A nanobody against a helix-hairpin-helix protein

The starting design was a nanobody modelled against a helix-hairpin-helix domain-containing protein from Microbacteriaceae, which it gripped mainly through CDR2. Structures and binding effects alike were model predictions, and experiments might show otherwise.

Target sequence: MLADDPPAPEPVADPIDVNTASRAQLRRLLRVDRKAADALLTERTRRGGFASLDDFARAAGLQPHELARLRREAVCSPRPRAPRRFGRRVDL

Starting nanobody: QVQLVESGGGLVQAGGSLRLSCAASGATDDILATTWFRQAPGKEREFVAAVNGILGRTTYLPSVKGRFTISRDNAKNTVYLQMSSLKPEDTAVYYCGGDALGFGYNPNEYDYWGQGTQVTVSS

Modelled complex:
Amino acid sequence: MLADDPPAPEPVADPIDVNTASRAQLRRLLRVDRKAADALLTERTRRGGFASLDDFARAAGLQPHELARLRREAVCSPRPRAPRRFGRRVDL
Amino acid sequence: QVQLVESGGGLVQAGGSLRLSCAASGATDDILATTWFRQAPGKEREFVAAVNGILGRTTYLPSVKGRFTISRDNAKNTVYLQMSSLKPEDTAVYYCGGDALGFGYNPNEYDYWGQGTQVTVSS
């Protein structure tokens, strides 16, 4: 088995991140039309990102074979946190 | 808390059509799946059709596939069951169920139910 080119320990090359994916990437990942992908993007915005791949799969209504593919081809980055208030910081 | 109200039932001749509606109100963001079940006299409640998740994946009882179509209008918080080519064996009380965790074939998995609407198909 050949190692992935990136130095990070990513298990597969260039997985699709459900929290940053474009409409086109979601369409390719899930094989859905533009309207369905837009609905997923709208829900992503409403909730401030998905908490996990399982959270994404549940919200989307994926079937078991779609979930298996999702786990091979996608990742779920952490949700954005609220901006910290400016205060004492080490770098200041 | 979600309220579901079915409508559109009635008496129809075999070969006819009906459109059932399931209108949801309240905390409707809590529903990921809306599913039609039916119950004929003396029988258990059986799965008919479901629409699940944001993608709106649909699943049908094999005996109604090709004759019934489930659809969802998110703007109206309403799920429809268009029934065509109706047969006397389709006679039942039709219920819509709502579930926050996704769809299942077992009626016991559903948290919210309407009161049902009678469909009677005469020969």
């Amino acid at each position: 088995m050949l190692a992935d080119d990136p130095p990070a320990p990513e298990p597969v090359a260039d997985p699709i991140d459900v929290n940053t994916a474009s409409r086109a990437q979601l369409r390719r990942l899930l094989r859905v039309d533009r309207k369905a992908a837009d609905a997923l993007l709208t829900e992503r915005t409403r909730r401030g990102g998905f908490a996990s791949l399982d959270d994404f799969a549940r919200a989307a209504g994926l079937q078991p074979h779609e979930l298996a593919r999702l786990r091979r081809e996608a990742v779920c980055s952490p949700r954005p946190r609220a901006p910290r208030r400016f205060g004492r910081r080490v770098d200041l | 808390q979600v309220q579901l109200v079915e409508s559109g039932g009635g008496l129809v001749q075999a070969g006819g059509s009906l459109r059932l509606s399931c209108a949801a109100s309240g905390a409707t963001d809590d529903i990921l799946a809306t599913t039609w079940f039916r119950q004929a006299p003396g029988k258990e409640r059986e799965f008919v059709a479901a629409v699940n998740g944001i993608l709106g994946r649909t699943t049908y009882l094999p005996s109604v596939k090709g004759r019934f179509t489930i659809s969802r209008d998110n703007a109206k918080n309403t799920v429809y069951l268009q029934m065509s080519s109706l047969k006397p064996e389709d006679t039942a009380v039709y219920y819509c169920g709502g579930d926050a965790l996704g769809f299942g074939y077992n009626p016991n998995e559903y948290d919210y139910w309407g009161q049902g609407t009678q469909v009677t198909v005469s020969s």

Numbering runs sequentially along each chain, and residues are the nanobody's unless assigned to the target. In CDR2, Ile54 lay against target Ala39, Leu40, Glu43 and Ala59, making backbone hydrogen bonds to target Ala59 and Ala60. Leu55 nestled against target Val32, Leu40 and Ala60, its backbone also bonded to that alanine. Arg57 formed a salt bridge with target Glu66, while Leu32 in CDR1 rested on target Arg58. Each round mutated the template, the best design so far, and was judged against it.

Round 1, L55I+R57I+L101K, ranked worse. The variant could not be placed reliably, leaving its contacts unknown. Isoleucine at 57 cannot form the salt bridge with target Glu66, and at 55 it brings branching closer to the hydrogen-bonded backbone. Lysine at 101, in CDR3, put positive charge where leucine had grazed target Arg58. Any of these could have mattered.

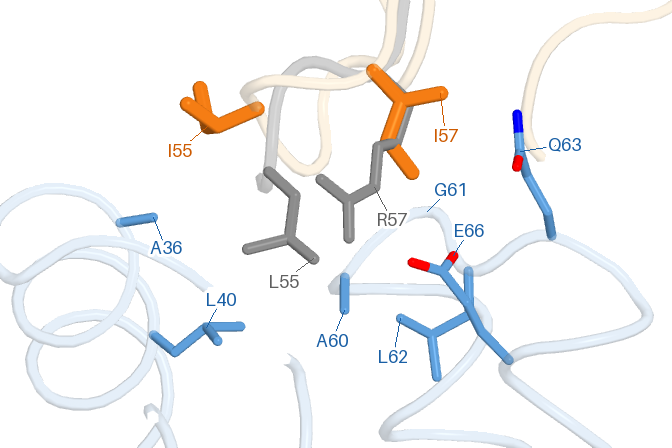
L55I and R57I near target Leu40, Ala60 and Glu66, with old side chains gray, new ones orange and target residues blue. Here and below, any dashes link polar atoms that lie close in one sampled model; some don't hold up in repeat predictions, and the text doesn't count them.

In round 2, N52R+R57Y+L101F was predicted to be deleterious, and the binding mode became uncertain. Tyrosine removed the charge that paired with target Glu66. The new arginine, at a CDR2 position that had only brushed target Ala60 and Gly61, evidently did not compensate.

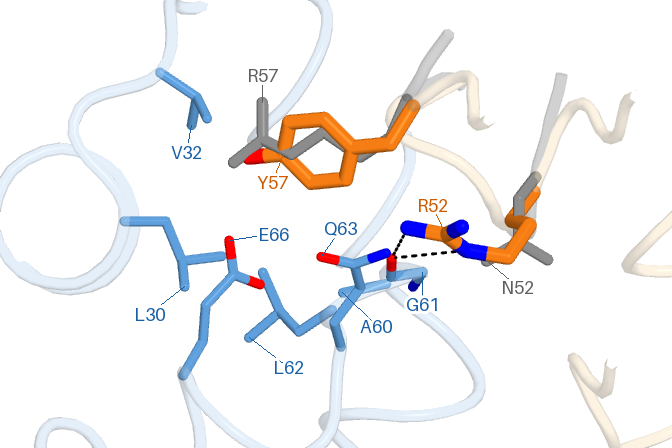
R57Y and N52R beside target Ala60, Gly61 and Glu66.

N52S+A100T+L101G, in round 3, ranked worse. Ala100 had no lasting contact, and Asn52 and Leu101 only marginal ones, so the template's interface offers little explanation. No dependable placement emerged, perhaps because the loops had changed shape.

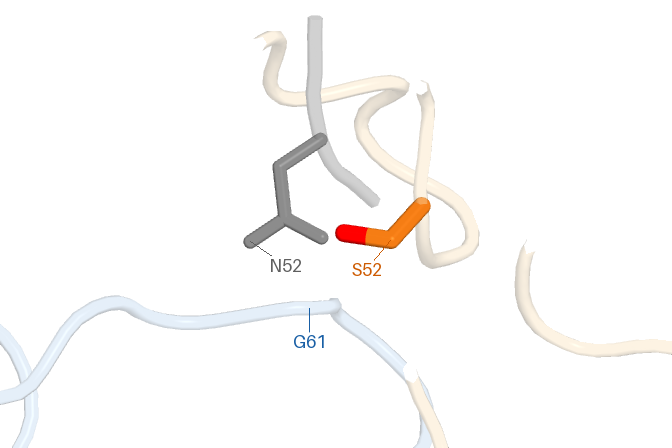
N52S next to target Gly61.

Round 4 combined D29E+G53P+L55S and ranked far worse, with no trustworthy model of the complex. Serine gave up the hydrocarbon that met target Val32 and Leu40. Proline restricted the backbone at Gly53, which skirted target Ala59 to Gly61 just ahead of the hydrogen-bonded pair. Both seem likelier causes than lengthening Asp29, in CDR1, at its faint contact with target Arg46.

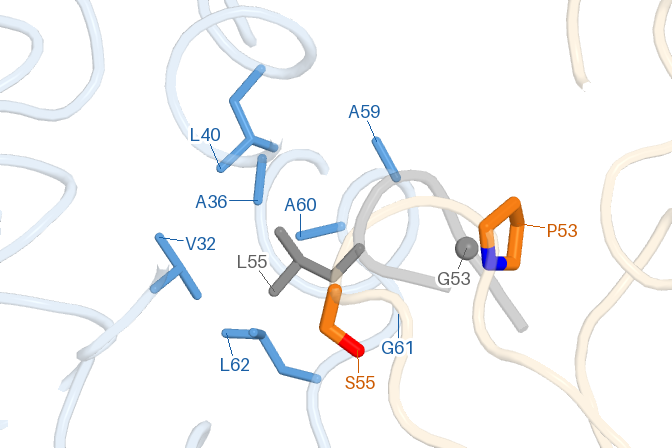
L55S and G53P near target Val32, Leu40 and Ala59 to Leu62.

For N52V+R57K+L101G, in round 5, the predicted effect was deleterious and the pose unresolved. Lysine kept the positive charge facing target Glu66 but lacks arginine's reach and forked hydrogen bonding. That difference may have counted, as may the loss of the polar Asn52.

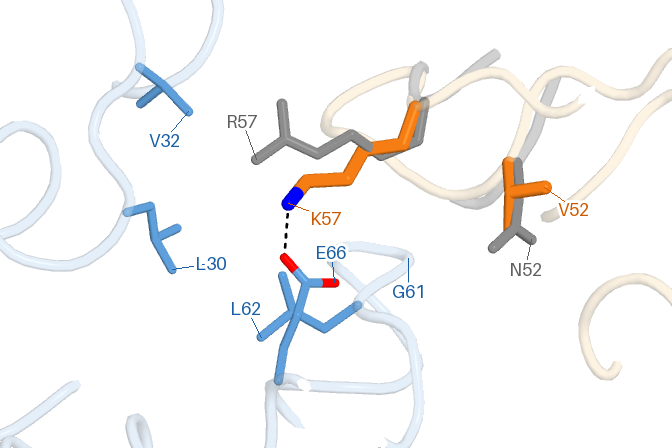
R57K and N52V with target Gly61, Leu62 and Glu66.

Round 6, N52I+L55F+L101P, ranked far worse, and its position on the target was doubtful. Phenylalanine is hydrophobic, but its rigid ring may not fit where Leu55 sat among target Val32, Leu40 and Ala60. Isoleucine and proline could also have distorted their loops.

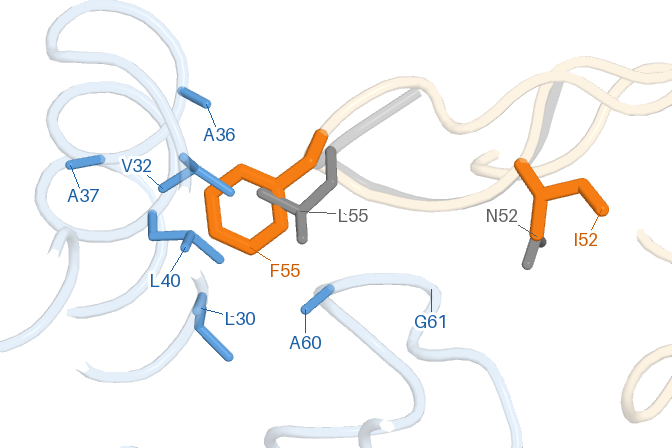
L55F and N52I near target Val32, Leu40 and Ala60.

G53K+P107E+E109S was predicted to be deleterious in round 7, yielding no firm pose. Neither CDR3 residue had held a steady contact. Suspicion therefore falls on the long lysine, which replaced a glycine lying close to target Ala59 to Gly61.

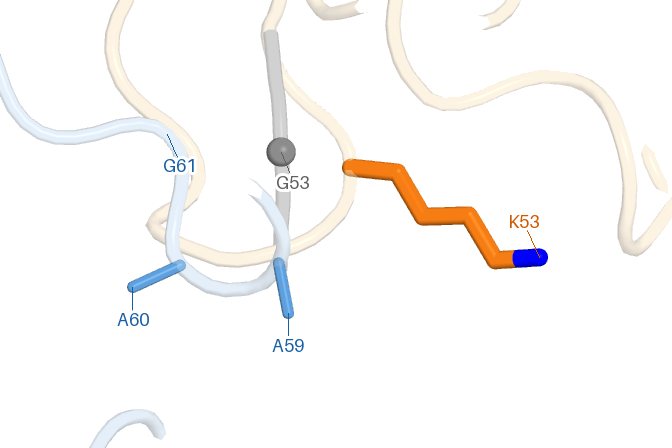
G53K alongside target Ala59, Ala60 and Gly61.

In round 8, L32W+N52H+G53Y ranked worse. Tryptophan replaced the leucine leaning on target Arg58, while two more rings arrived near target Ala60 and Gly61. Aromatic rings can stack on arginine, but crowding may have outweighed any such gain; the complex was too uncertain to tell.

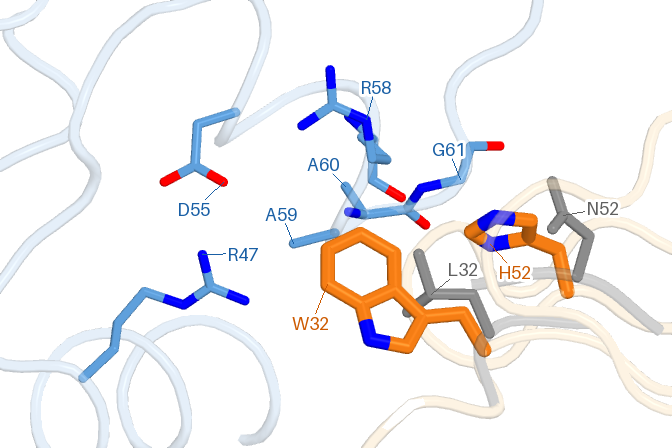
L32W and N52H near target Arg58 to Gly61.

Round 9, D29S+A100L+D111N, was predicted to be beneficial and became the template. Ser29 brushed target Arg46 as the aspartate had, and positions 100 and 111 still made no persistent contact. The contacts do not explain the gain, though removing two negative charges or altering CDR3's shape might.

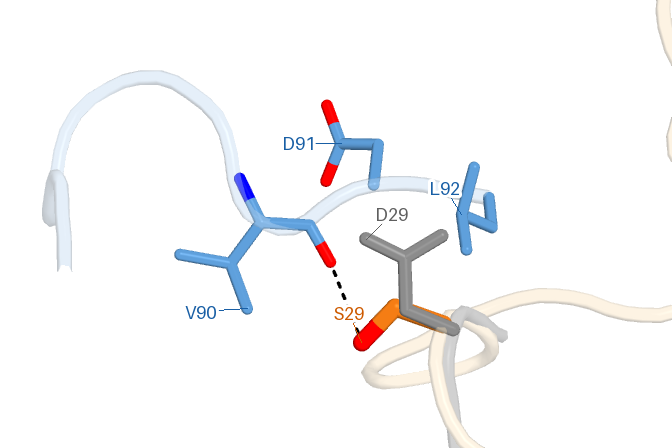
D29S with target Val90, Asp91 and Leu92.

T28D+S29T+G53L, in round 10, ranked far worse and could not be positioned with confidence. Thr28 had been free of the target and Ser29 nearly so. Leucine added bulk at Gly53, beside target Arg58 to Gly61, again suggesting that this spot needs a minimal or flexible residue.

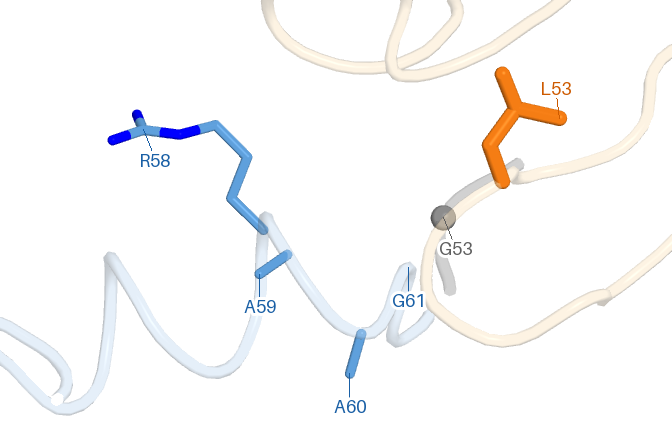
G53L beside target Arg58 to Gly61.

In round 11, T28I+S29L+I54R was predicted to be strongly deleterious. Ile54 had fitted against target Ala39, Leu40 and Glu43. Arginine might in principle pair with that glutamate, but no reliable pose supported this, and a long charged chain probably suited the largely nonpolar site poorly.

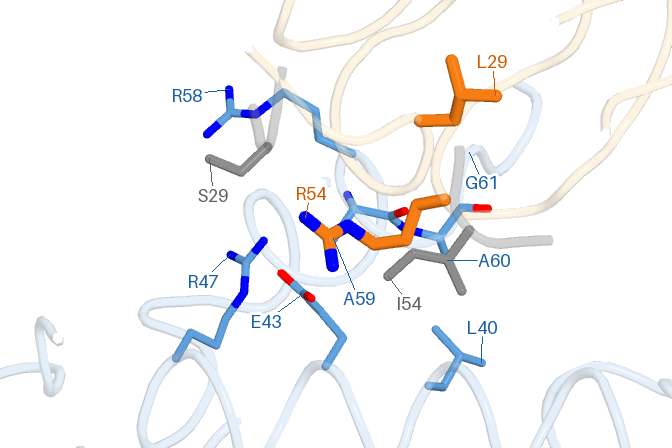
I54R and S29L near target Leu40, Glu43 and Ala59.

Round 12, T28A+I54Y+L100I, ranked far worse, leaving the binding mode undefined. Only Ile54 among these had steady target contacts. Like arginine, tyrosine is larger and more polar, and may have displaced the backbone from its hydrogen bonds with target Ala59 and Ala60.

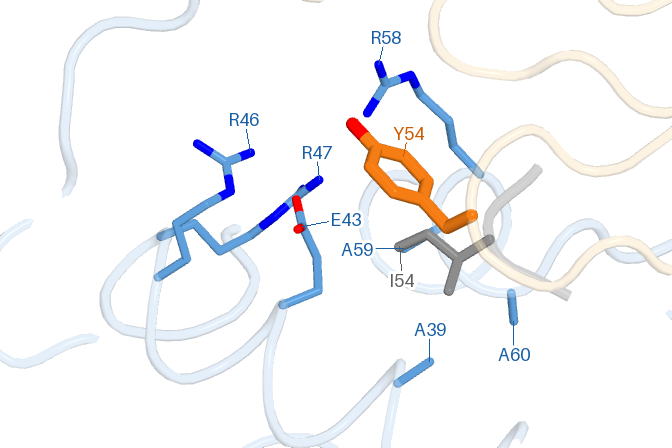
I54Y among target Ala39, Glu43, Ala59 and Ala60.

With S29D+D30E+L55Y, round 13 ranked far worse and gave no credible placement. Ser29 and Asp30 had only skimmed target Arg46. The likelier problem was another aromatic ring in place of Leu55, against target Val32, Leu40 and Ala60.

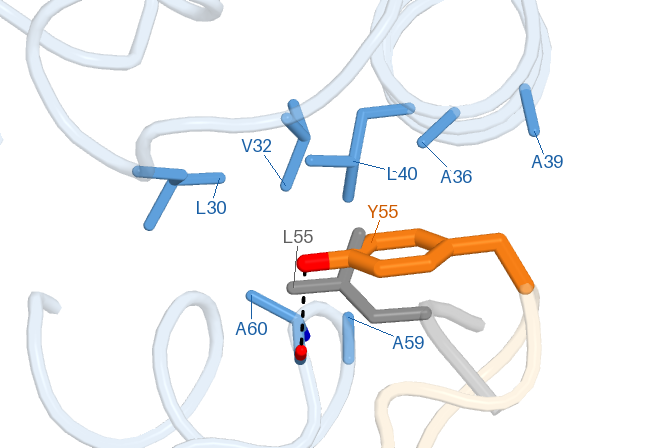
L55Y among target Val32, Leu40 and Ala60.

Round 14, D99S+G104S+N108K, ranked better and was carried forward. None of these CDR3 positions engaged the target steadily before or after, so any effect was presumably indirect. Elsewhere in the new template, Asp30 formed a salt bridge with target Arg46 and Ser29 settled against the same arginine, while Leu55 no longer met target Leu40.

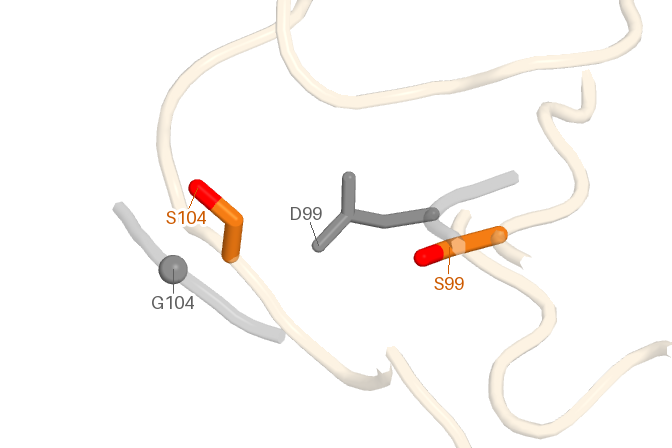
D99S and G104S, with no target residue close enough to draw.

In round 15, S29N+G53K+L55D was predicted to be strongly deleterious, and the pose lost definition. Aspartate put a charge, costly to strip of water, where Leu55 had met target Val32 and Ala60. Lysine again enlarged position 53, and asparagine altered the contact with target Arg46.

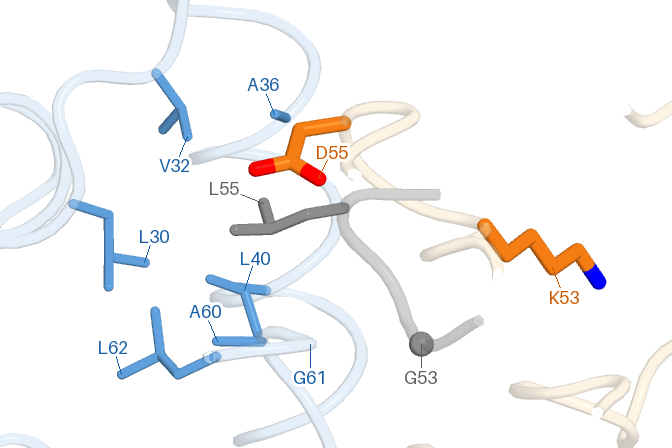
L55D and G53K near target Val32, Ala60 and Gly61.

D30N+L32V+L55N ranked far worse in round 16, with no secure placement. Asn30 lacked the charge for the bridge to target Arg46, Val32 shortened the reach toward target Arg58, and Asn55 offered a polar amide to a nonpolar patch. Their separate costs could not be distinguished.

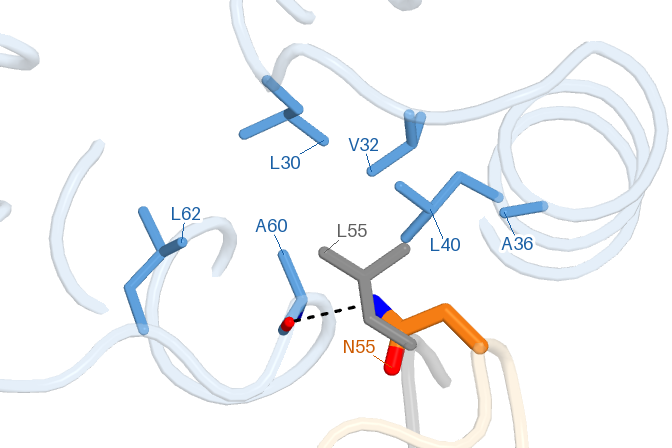
L55N near target Val32, Leu40 and Ala60.

Round 17, S29D+L101G+E109D, was predicted to be beneficial and became the template. The restored Asp29 lay against target Arg46 as serine had, plausibly adding electrostatic attraction. Gly101 remained at the fringe of target Arg58, and Asp109 made no steady contact. S29D and L101G had each appeared in variants that ranked worse, suggesting that their companion mutations, or the earlier templates, were responsible there.

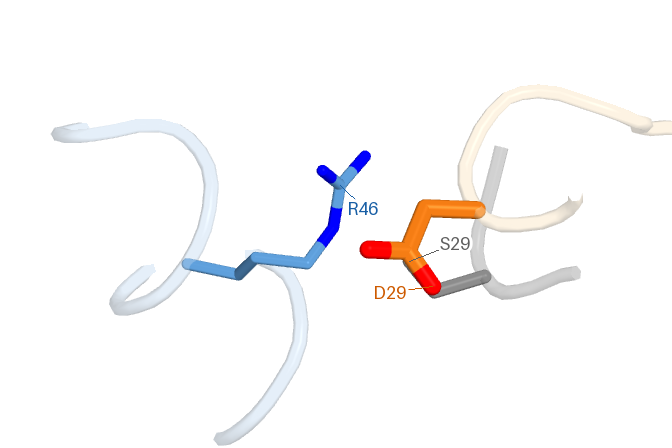
S29D beside target Arg46.

This was the best design overall. It ranked far better than the start, although its predicted interface was only moderately confident. With position 29 back to aspartate, its net changes all lay in CDR3: D99S+A100L+L101G+G104S+N108K+E109D+D111N.

Final nanobody: QVQLVESGGGLVQAGGSLRLSCAASGATDDILATTWFRQAPGKEREFVAAVNGILGRTTYLPSVKGRFTISRDNAKNTVYLQMSSLKPEDTAVYYCGGSLGGFSYNPKDYNYWGQGTQVTVSS

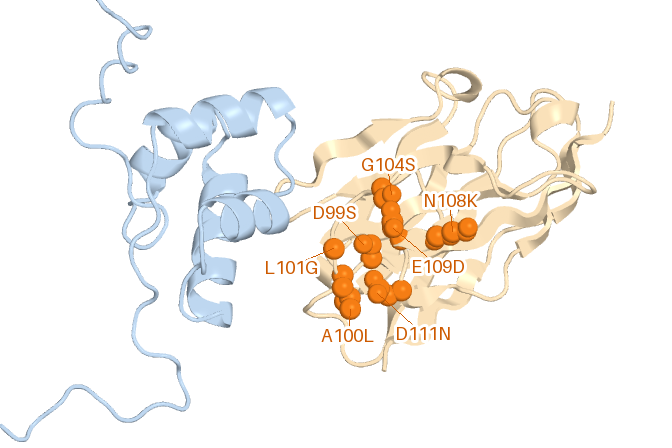
The final complex, with the target pale blue, the nanobody pale orange and side chains that differ from the start as orange spheres.

The predictions favor an intact CDR2 with medium-sized aliphatic side chains at its tip: Ile54 against target Ala39, Leu40, Glu43 and Ala59, and Leu55 against target Val32, Leu40 and Ala60, with backbone hydrogen bonds to target Ala59 and Ala60. Around this core they favor complementary charges, with Arg57 bridging to target Glu66 and lying against target Gln63, and Asp30, flanked by Asp29, pairing with target Arg46. Leu32 supplies a nonpolar contact with target Arg58.

They disfavor aromatic, polar or charged residues at 54 and 55, bulk or rigidity at Gly53, and replacement of Asn52 or Arg57. Every variant that altered CDR2 ranked worse, though no mutation was tested alone. The predicted gains came from variants that kept the core and changed CDR3, sometimes with position 29, for reasons the contacts largely leave unexplained.